User: The target is an HTH hxlR-type domain-containing protein.

Target sequence: MSEVLTKDDKSGCPKPEDYSLCDHFISAFDIIGKKWNGLIISSLCDTNAMRFKDLARCINKCSDRVLVERLKELEKQDIVKRNVDSKTKIISYTLTEKGAELQPVFDQVHDWADKWA

Starting nanobody sequence: QVQLQESGGGLVQPGGSLRLSCAASGFDLSKYGASWVRQAPGEGREWVSSISRKDGLTYYDDSVKGRFTIARDNVKNTLYLLMDSLKSDDTAVYYCTTVYYDEEKGRFEEVWGQGTQVTVSS

Folding the sequences together gives this model.
């Protein structure tokens, strides 16, 4: 269970009556709302599989250290799968079935961005 | 029925060439990114190449770059791997794979072919 906002927010922010965010929806944004995660997931949707260095090149404003951290988090969430070449030890990433289910979400983001961004 | 079917493998001498084919049935391959993966005896699966669904951009493992070419024929619904300058280290079973949307099940699923054997020996 994430730090889901409740109806009884004590901060001094207005409390909308009958308003609540679904815990699952909030948890989803903890993943897809984190910087770089959408670009990582979208890149893997587009290619099926990418090496770390190709991801780093595509998301060139993300440092390698941060990219490693995001990929570890996504792996822990069962969104990406990390594959290690047995000979070269080169690391590649693919989407899990759970991660691939985000493809339509990011397709809509791309459509919106094409029109407005 | 959803299926990927590889073909075109065989025995070839070092320096030789092969063209692998991966025919997709039951779904439109062009809607998804797709990859070739290989597995040598006693080893794990190793990524070889991928092709992007949107831009057709291609990506290669360094060990095959310049020697292998991934391509897709959308009319035939088929993915290819053109292999030149083959080396003994290229000996493996080659698989094609993608993650596609299964409309009957209402979800994305990973699909793999059965593999085609490539043997490079003198």
């Amino acid at each position: 269970m994430s730090e889901v906002l409740t109806k009884d927010d004590k901060s001094g922010c207005p409390k909308p009556e009958d308003y609540s965010l679904c815990d699952h929806f909030i948890s989803a944004f903890d993943i897809i709302g984190k910087k770089w995660n959408g670009l990582i997931i979208s890149s893997l949707c587009d290619t099926n599989a990418m090496r770390f260095k190709d991801l780093a090149r595509c998301i060139n404003k993300c440092s390698d250290r941060v990219l490693v951290e995001r990929l570890k988090e996504l792996e822990k969430q069962d969104i990406v799968k990390r594959n290690v070449d047995s000979k070269t030890k080169i690391i590649s990433y693919t989407l899990t079935e759970k991660g691939a289910e985000l493809q339509p979400v990011f397709d809509q983001v791309h459509d919106w961005a094409d029109k407005w961004a | 029925q959803v299926q990927l079917q590889e073909s075109g493998g065989g025995l070839v001498q070092p320096g030789g060439s092969l063209r692998l084919s991966c025919a997709a049935s039951g779904f439109d391959l062009s809607k998804y990114g797709a990859s070739w993966v290989r597995q040598a005896p006693g080893e794990g699966r190793e990524w070889v190449s991928s092709i992007s669904r949107k831009d057709g951009l291609t990506y290669y493992d360094d060990s095959v770059k310049g020697r292998f070419t991934i391509a897709r024929d959308n009319v035939k619904n088929t993915l290819y791997l053109l292999m030149d300058s083959l080396k003994s280290d290229d000996t493996a079973v080659y698989y094609c794979t993608t993650v596609y949307y299964d409309e009957e099940k209402g979800r994305f699923e990973e699909v793999w072919g059965q593999g085609t054997q490539v043997t490079v020996s003198s």

Every structure and binding outcome here is predicted by computation rather than measured.

The first trial puts serine in place of the nanobody's Gly33, numbering each chain sequentially. What happens?

Model: The variant is predicted to bind much more weakly, so the starting design remains the incumbent. This CDR1 glycine grazes the target from Cys45 to Asn48, and with serine no reliable binding arrangement emerges. There may be too little room for even a small side chain.

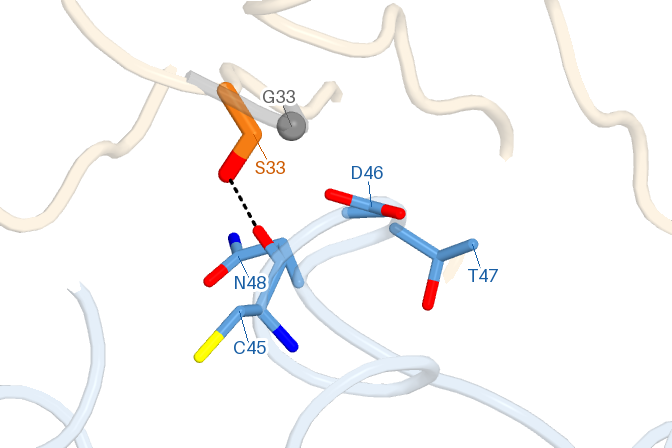
Serine in place of Gly33 beside target Cys45 to Asn48, with the old residue gray, the new orange and the target's residues blue. Dashes in these pictures mark polar contacts in a single prediction; the discussion ignores those that don't recur across predictions.

User: What about threonine in place of Ser50, in CDR2?

Model: That is expected to reduce affinity sharply. Ser50 hydrogen-bonds to the backbone of target Thr47 and Ala49, whereas the threonine variant cannot be placed with confidence. Threonine keeps the hydroxyl, so its extra methyl may crowd the site or misalign those bonds.

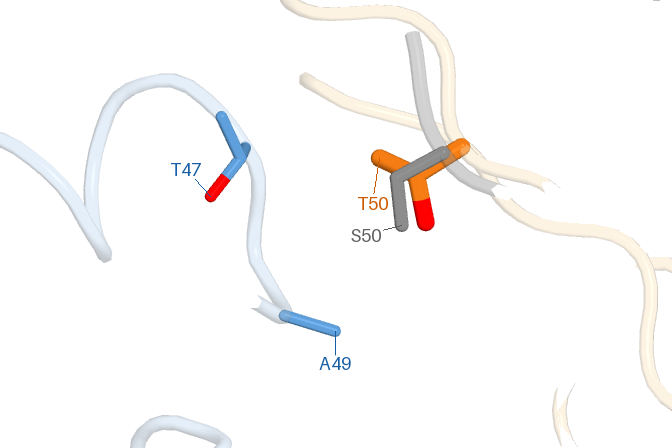
Threonine in place of Ser50, with target Thr47 and Ala49.

User: And asparagine in place of Arg53, also in CDR2?

Model: Weaker binding is predicted. Arg53 forms salt bridges with target Asp46 and Asp107, rests against Gln103, and makes a backbone-to-backbone hydrogen bond with Asp46. With asparagine the complex becomes uncertain, plausibly because a short, neutral side chain cannot bridge those acids.

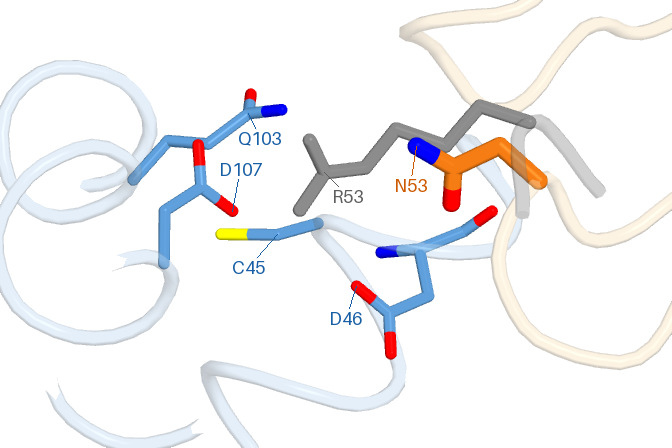
Asparagine in place of Arg53, with target Asp46, Gln103 and Asp107.

User: How does threonine in place of Ser52 fare?

Model: It is predicted to bind more weakly. This CDR2 serine only brushes target Asp46 and Thr47, while threonine sits against both. Elsewhere, the binder's Gly44 gains a backbone hydrogen bond to target Ser86, and the binder's Lys54 loses a close contact with target Asp46. These mixed changes do not clearly explain the result.

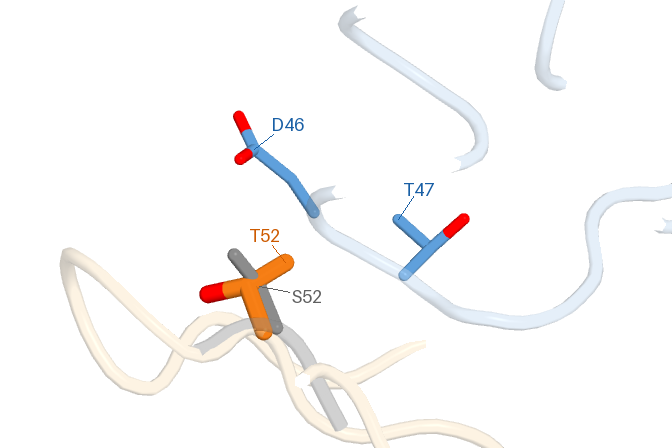
Threonine in place of Ser52, with target Asp46 and Thr47.

User: What of lysine in place of Gly33, with histidine in place of Thr97?

Model: Together they are expected to reduce affinity greatly, leaving no dependable model of the complex. Gly33 and CDR3's Thr97 both lightly touch target Asn48, so either larger residue could crowd it.

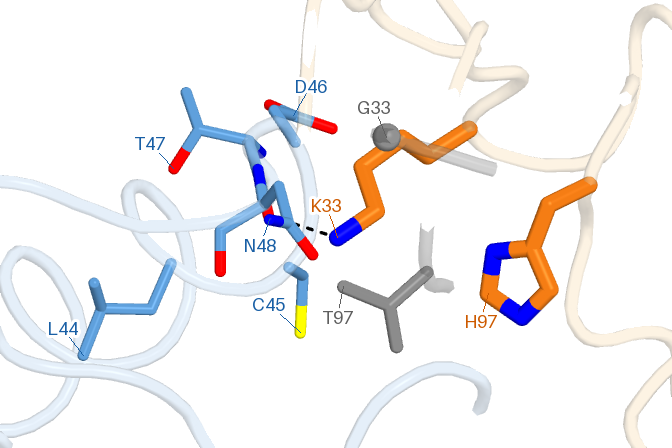
Lysine and histidine in place of Gly33 and Thr97, with target Leu44 to Asn48.

User: And glycine in place of Ser50?

Model: Much weaker binding is predicted, with no convincing placement. Glycine removes the hydroxyl that bonds to the target backbone at Thr47 and Ala49. Alongside the threonine trial, this suggests the site needs both serine's hydroxyl and its compact shape.

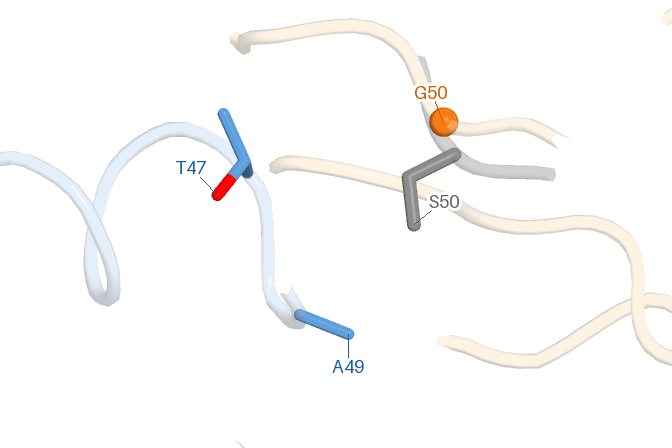
Glycine in place of Ser50, with target Thr47 and Ala49.

User: What about proline in place of Gly33, plus glycine in place of Arg107?

Model: The double variant is predicted to bind far more weakly. Arg107, in CDR3, only skims target Glu101 beforehand, and the variant's contacts are uncertain. Proline might crowd the target or distort CDR1, while glycine might loosen CDR3; the trial cannot separate them.

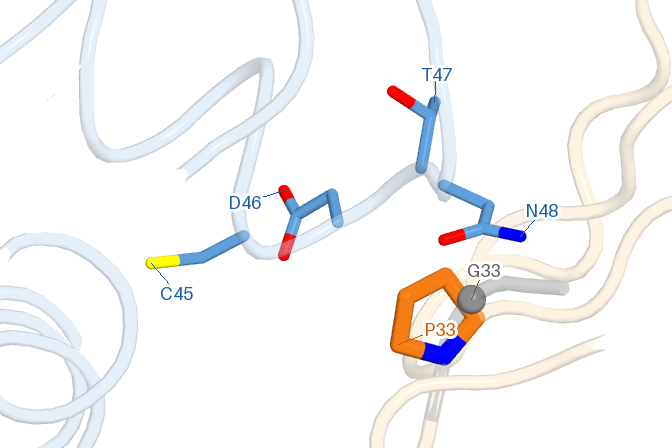
Proline in place of Gly33, with target Cys45 to Asn48.

User: What does valine in place of Ala34 do?

Model: Predicted affinity is essentially unchanged, and the incumbent keeps alanine. Either CDR1 residue makes only glancing contact with target Thr47 and Asn48, suggesting that the added bulk stays mostly outside the interface.

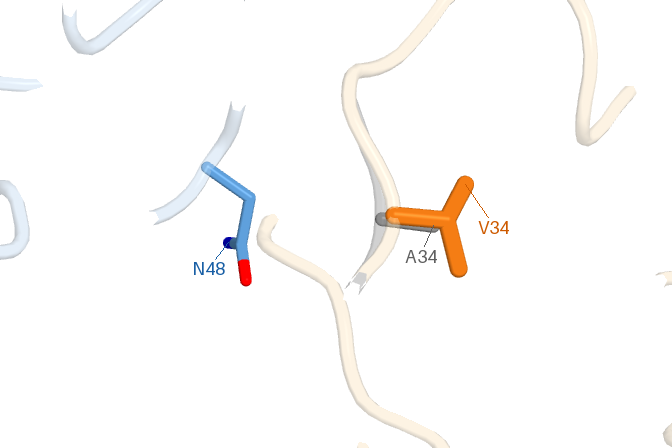
Valine in place of Ala34, with target Asn48.

User: And histidine in place of Gly33, with leucine in place of Arg53?

Model: These are expected to reduce affinity steeply, and no trustworthy arrangement results. Histidine adds bulk near target Cys45 to Asn48, while leucine cannot form arginine's salt bridges. Either could be responsible.

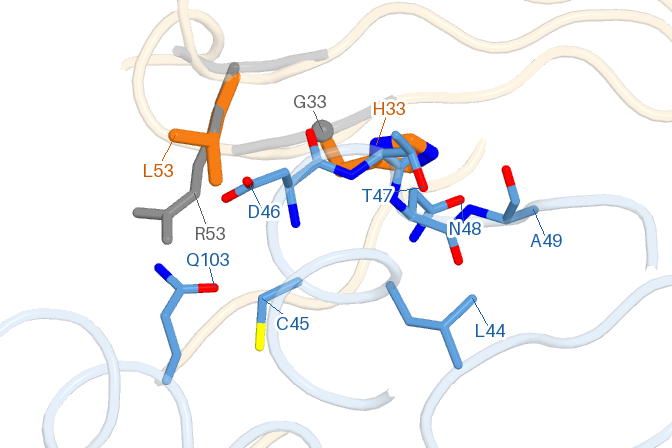
Histidine and leucine in place of Gly33 and Arg53, overlaid on the earlier design's pose, with target Leu44 to Ala49 and Gln103.

User: How about histidine in place of Arg53 alone?

Model: The nanobody is predicted to bind much more weakly, with its position on the target unresolved. Histidine is shorter than arginine and mostly neutral, so, like asparagine, it probably cannot pair with both target Asp46 and Asp107.

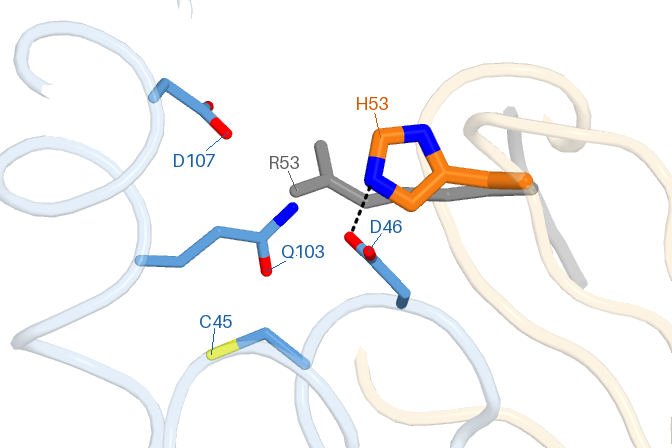
Histidine in place of Arg53, with target Asp46, Gln103 and Asp107.

User: What comes of tryptophan in place of Gly33, with tyrosine in place of Lys54?

Model: The combination is expected to reduce affinity greatly. In the incumbent, CDR2's Lys54 lies against target Asp46 and forms a salt bridge with Asp107; the variant has no reliably modelled interface. Tyrosine gives up the positive charge, and tryptophan brings a large ring system to a seemingly tight spot, so both may contribute.

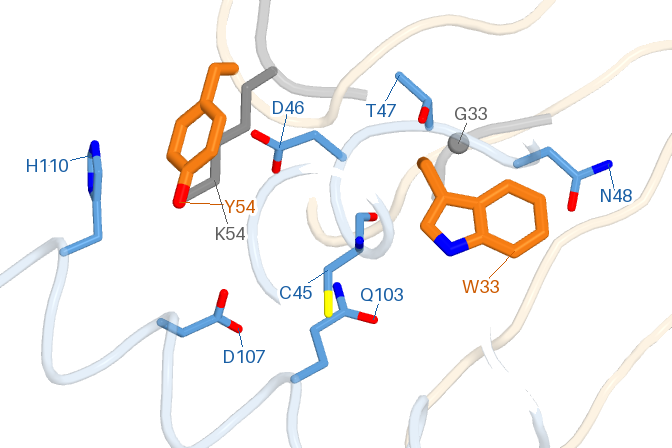
Tryptophan and tyrosine in place of Gly33 and Lys54, with target Cys45 to Asn48, Gln103, Asp107 and His110.

User: What about leucine in place of Glu109, in CDR3?

Model: This is expected to enhance affinity, and the variant becomes the incumbent. Glu109 holds a negative charge near target Glu97. Leucine hardly contacts that residue, so the benefit probably comes from relieving repulsion.

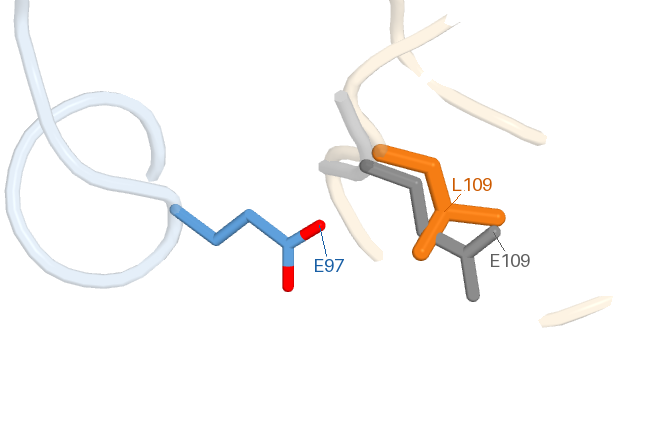
Leucine in place of Glu109, with target Glu97.

User: And glutamate in place of both Asp55 and Leu109?

Model: That design is predicted to bind more weakly, so the incumbent keeps Asp55 and Leu109. Neither acid at CDR2 position 55 makes lasting contact with the target, while glutamate at 109 again sits near target Glu97. Renewed repulsion is the likelier cause, consistent with the previous trial, though an effect at 55 is not excluded.

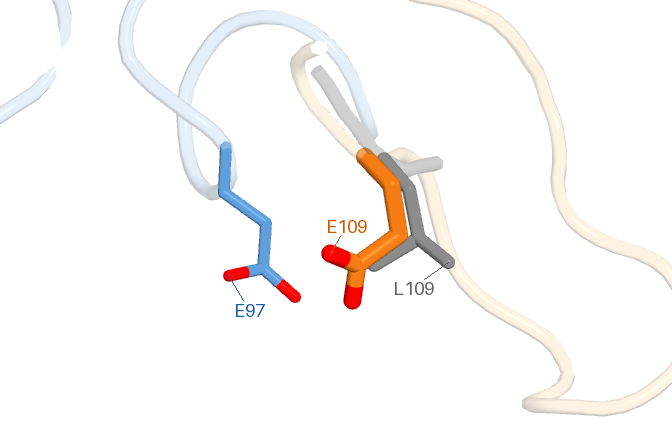
Glutamate in place of Leu109, with target Glu97.

User: How does arginine in place of Lys54 fare?

Model: It is predicted to bind more tightly and takes over as the incumbent. In the Leu109 design, Lys54 simply rests against target Asp46, without the salt bridge seen at the start. Arginine keeps that contact, forms salt bridges with target Asp46 and Asp107, and both touches and hydrogen-bonds to His110. The charge is the same, so the gain likely reflects arginine's longer reach and its broad guanidinium group, which can engage several partners at once.

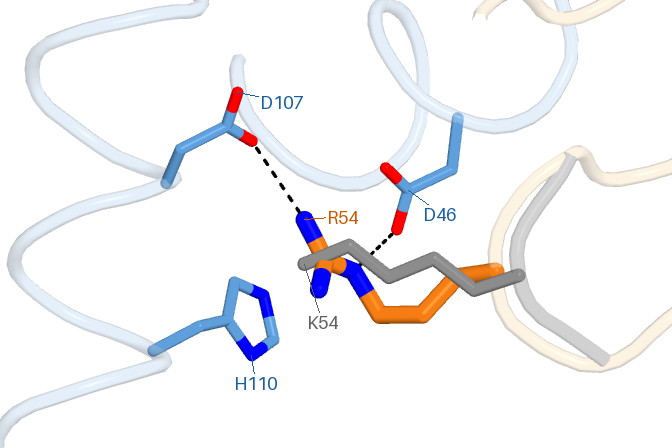
Arginine in place of Lys54, with target Asp46, Asp107 and His110.

User: What of isoleucine in place of Gly33, with leucine in place of Phe108?

Model: Far weaker binding is predicted. CDR3's Phe108 lies along a target helix, across Ala100, Glu101, Gln103 and Pro104, but the variant finds no well-defined position. Leucine may cover that surface less fully. Still, every other variant lacking Gly33 also fares much worse, so leucine's own effect is unknown.

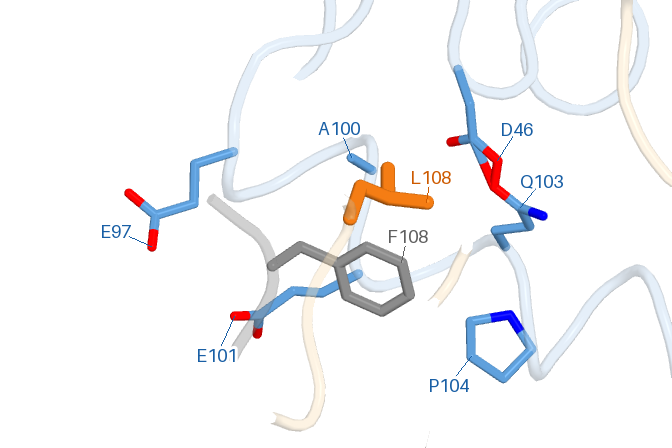
Leucine in place of Phe108, with target Ala100, Glu101, Gln103 and Pro104.

User: And asparagine in place of Ser52, with isoleucine in place of Val99?

Model: Together they are expected to enhance affinity, and both join the incumbent. Asn52 settles against target Asp46 and Thr47, which serine only grazes. In CDR3, Ile99 keeps valine's contact with target Ala100 and also reaches Leu95, while the binder's Lys31 gains a backbone hydrogen bond to target Gln103. Better filling of a hydrophobic patch is a plausible reason, but neither substitution is tested alone. Threonine at 52 touches the same residues as asparagine yet fares worse, so added contact there is not sufficient.

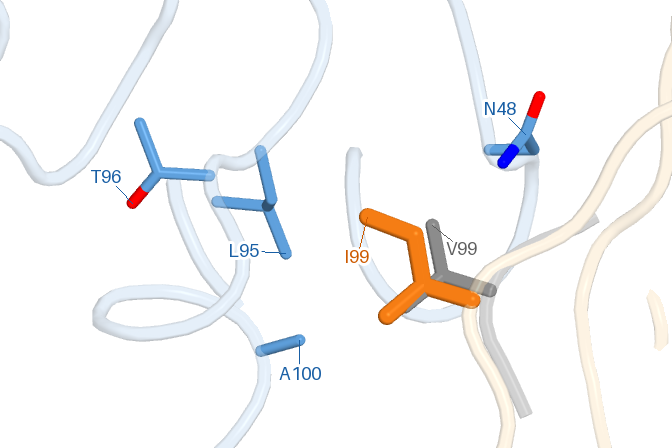
Isoleucine in place of Val99, with target Asn48, Leu95, Thr96 and Ala100.

User: What does isoleucine in place of Arg54 do?

Model: The variant is predicted to bind more weakly, and arginine stays. Isoleucine still leans on target Asp46 but loses the salt bridges to Asp46 and Asp107 and the contacts with His110. A shorter, nonpolar side chain appears poorly matched to this acidic patch.

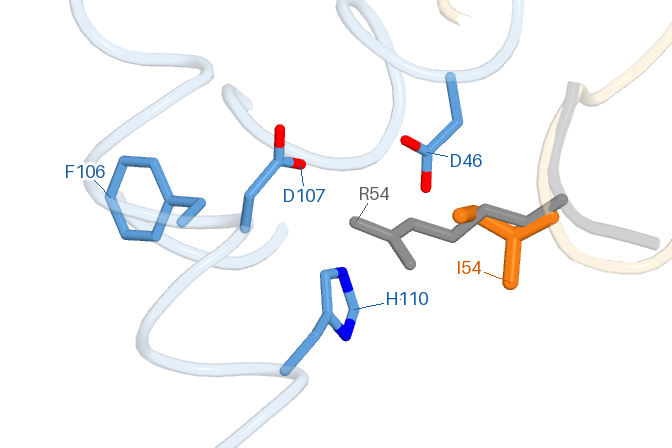
Isoleucine in place of Arg54, with target Asp46, Phe106, Asp107 and His110.

User: Which design comes out best overall?

Model: The one carrying asparagine in place of Ser52, arginine in place of Lys54, isoleucine in place of Val99 and leucine in place of Glu109. It is predicted to bind much more tightly than the starting nanobody, and its interface is modelled with confidence.

Final sequence: QVQLQESGGGLVQPGGSLRLSCAASGFDLSKYGASWVRQAPGEGREWVSSINRRDGLTYYDDSVKGRFTIARDNVKNTLYLLMDSLKSDDTAVYYCTTIYYDEEKGRFLEVWGQGTQVTVSS

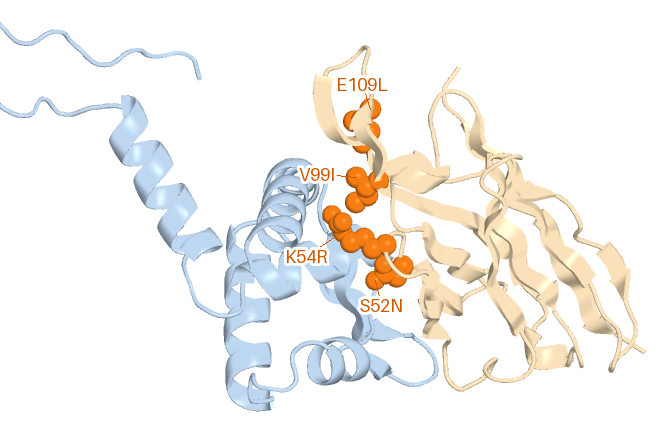
The whole final complex, with the target pale blue, the binder pale orange and the side chains that differ from the start as orange spheres.

User: So what does this target want from a binder?

Model: The predictions favor arginines at binder positions 53 and 54, facing target Asp46 and Asp107. Along target Cys45 to Ala49, they favor a close fit, with glycine at binder position 33 and serine's small hydroxyl at 50. In CDR3, hydrophobic Ile99 and Phe108 cover target Leu95 and the helix around Ala100, although Ile99 is supported only jointly with the binder's Asn52, and Phe108 is never changed alone. The binder's Ser35, Trp47, Tyr59 and Asp62 also contact the target in the model, but their preferences are untested.

The predictions argue against adding a side chain at binder position 33, enlarging or trimming Ser50, using threonine at 52, or giving up the positive charge at 53 or 54. At 109, beside target Glu97, they favor neutral leucine over a negative charge.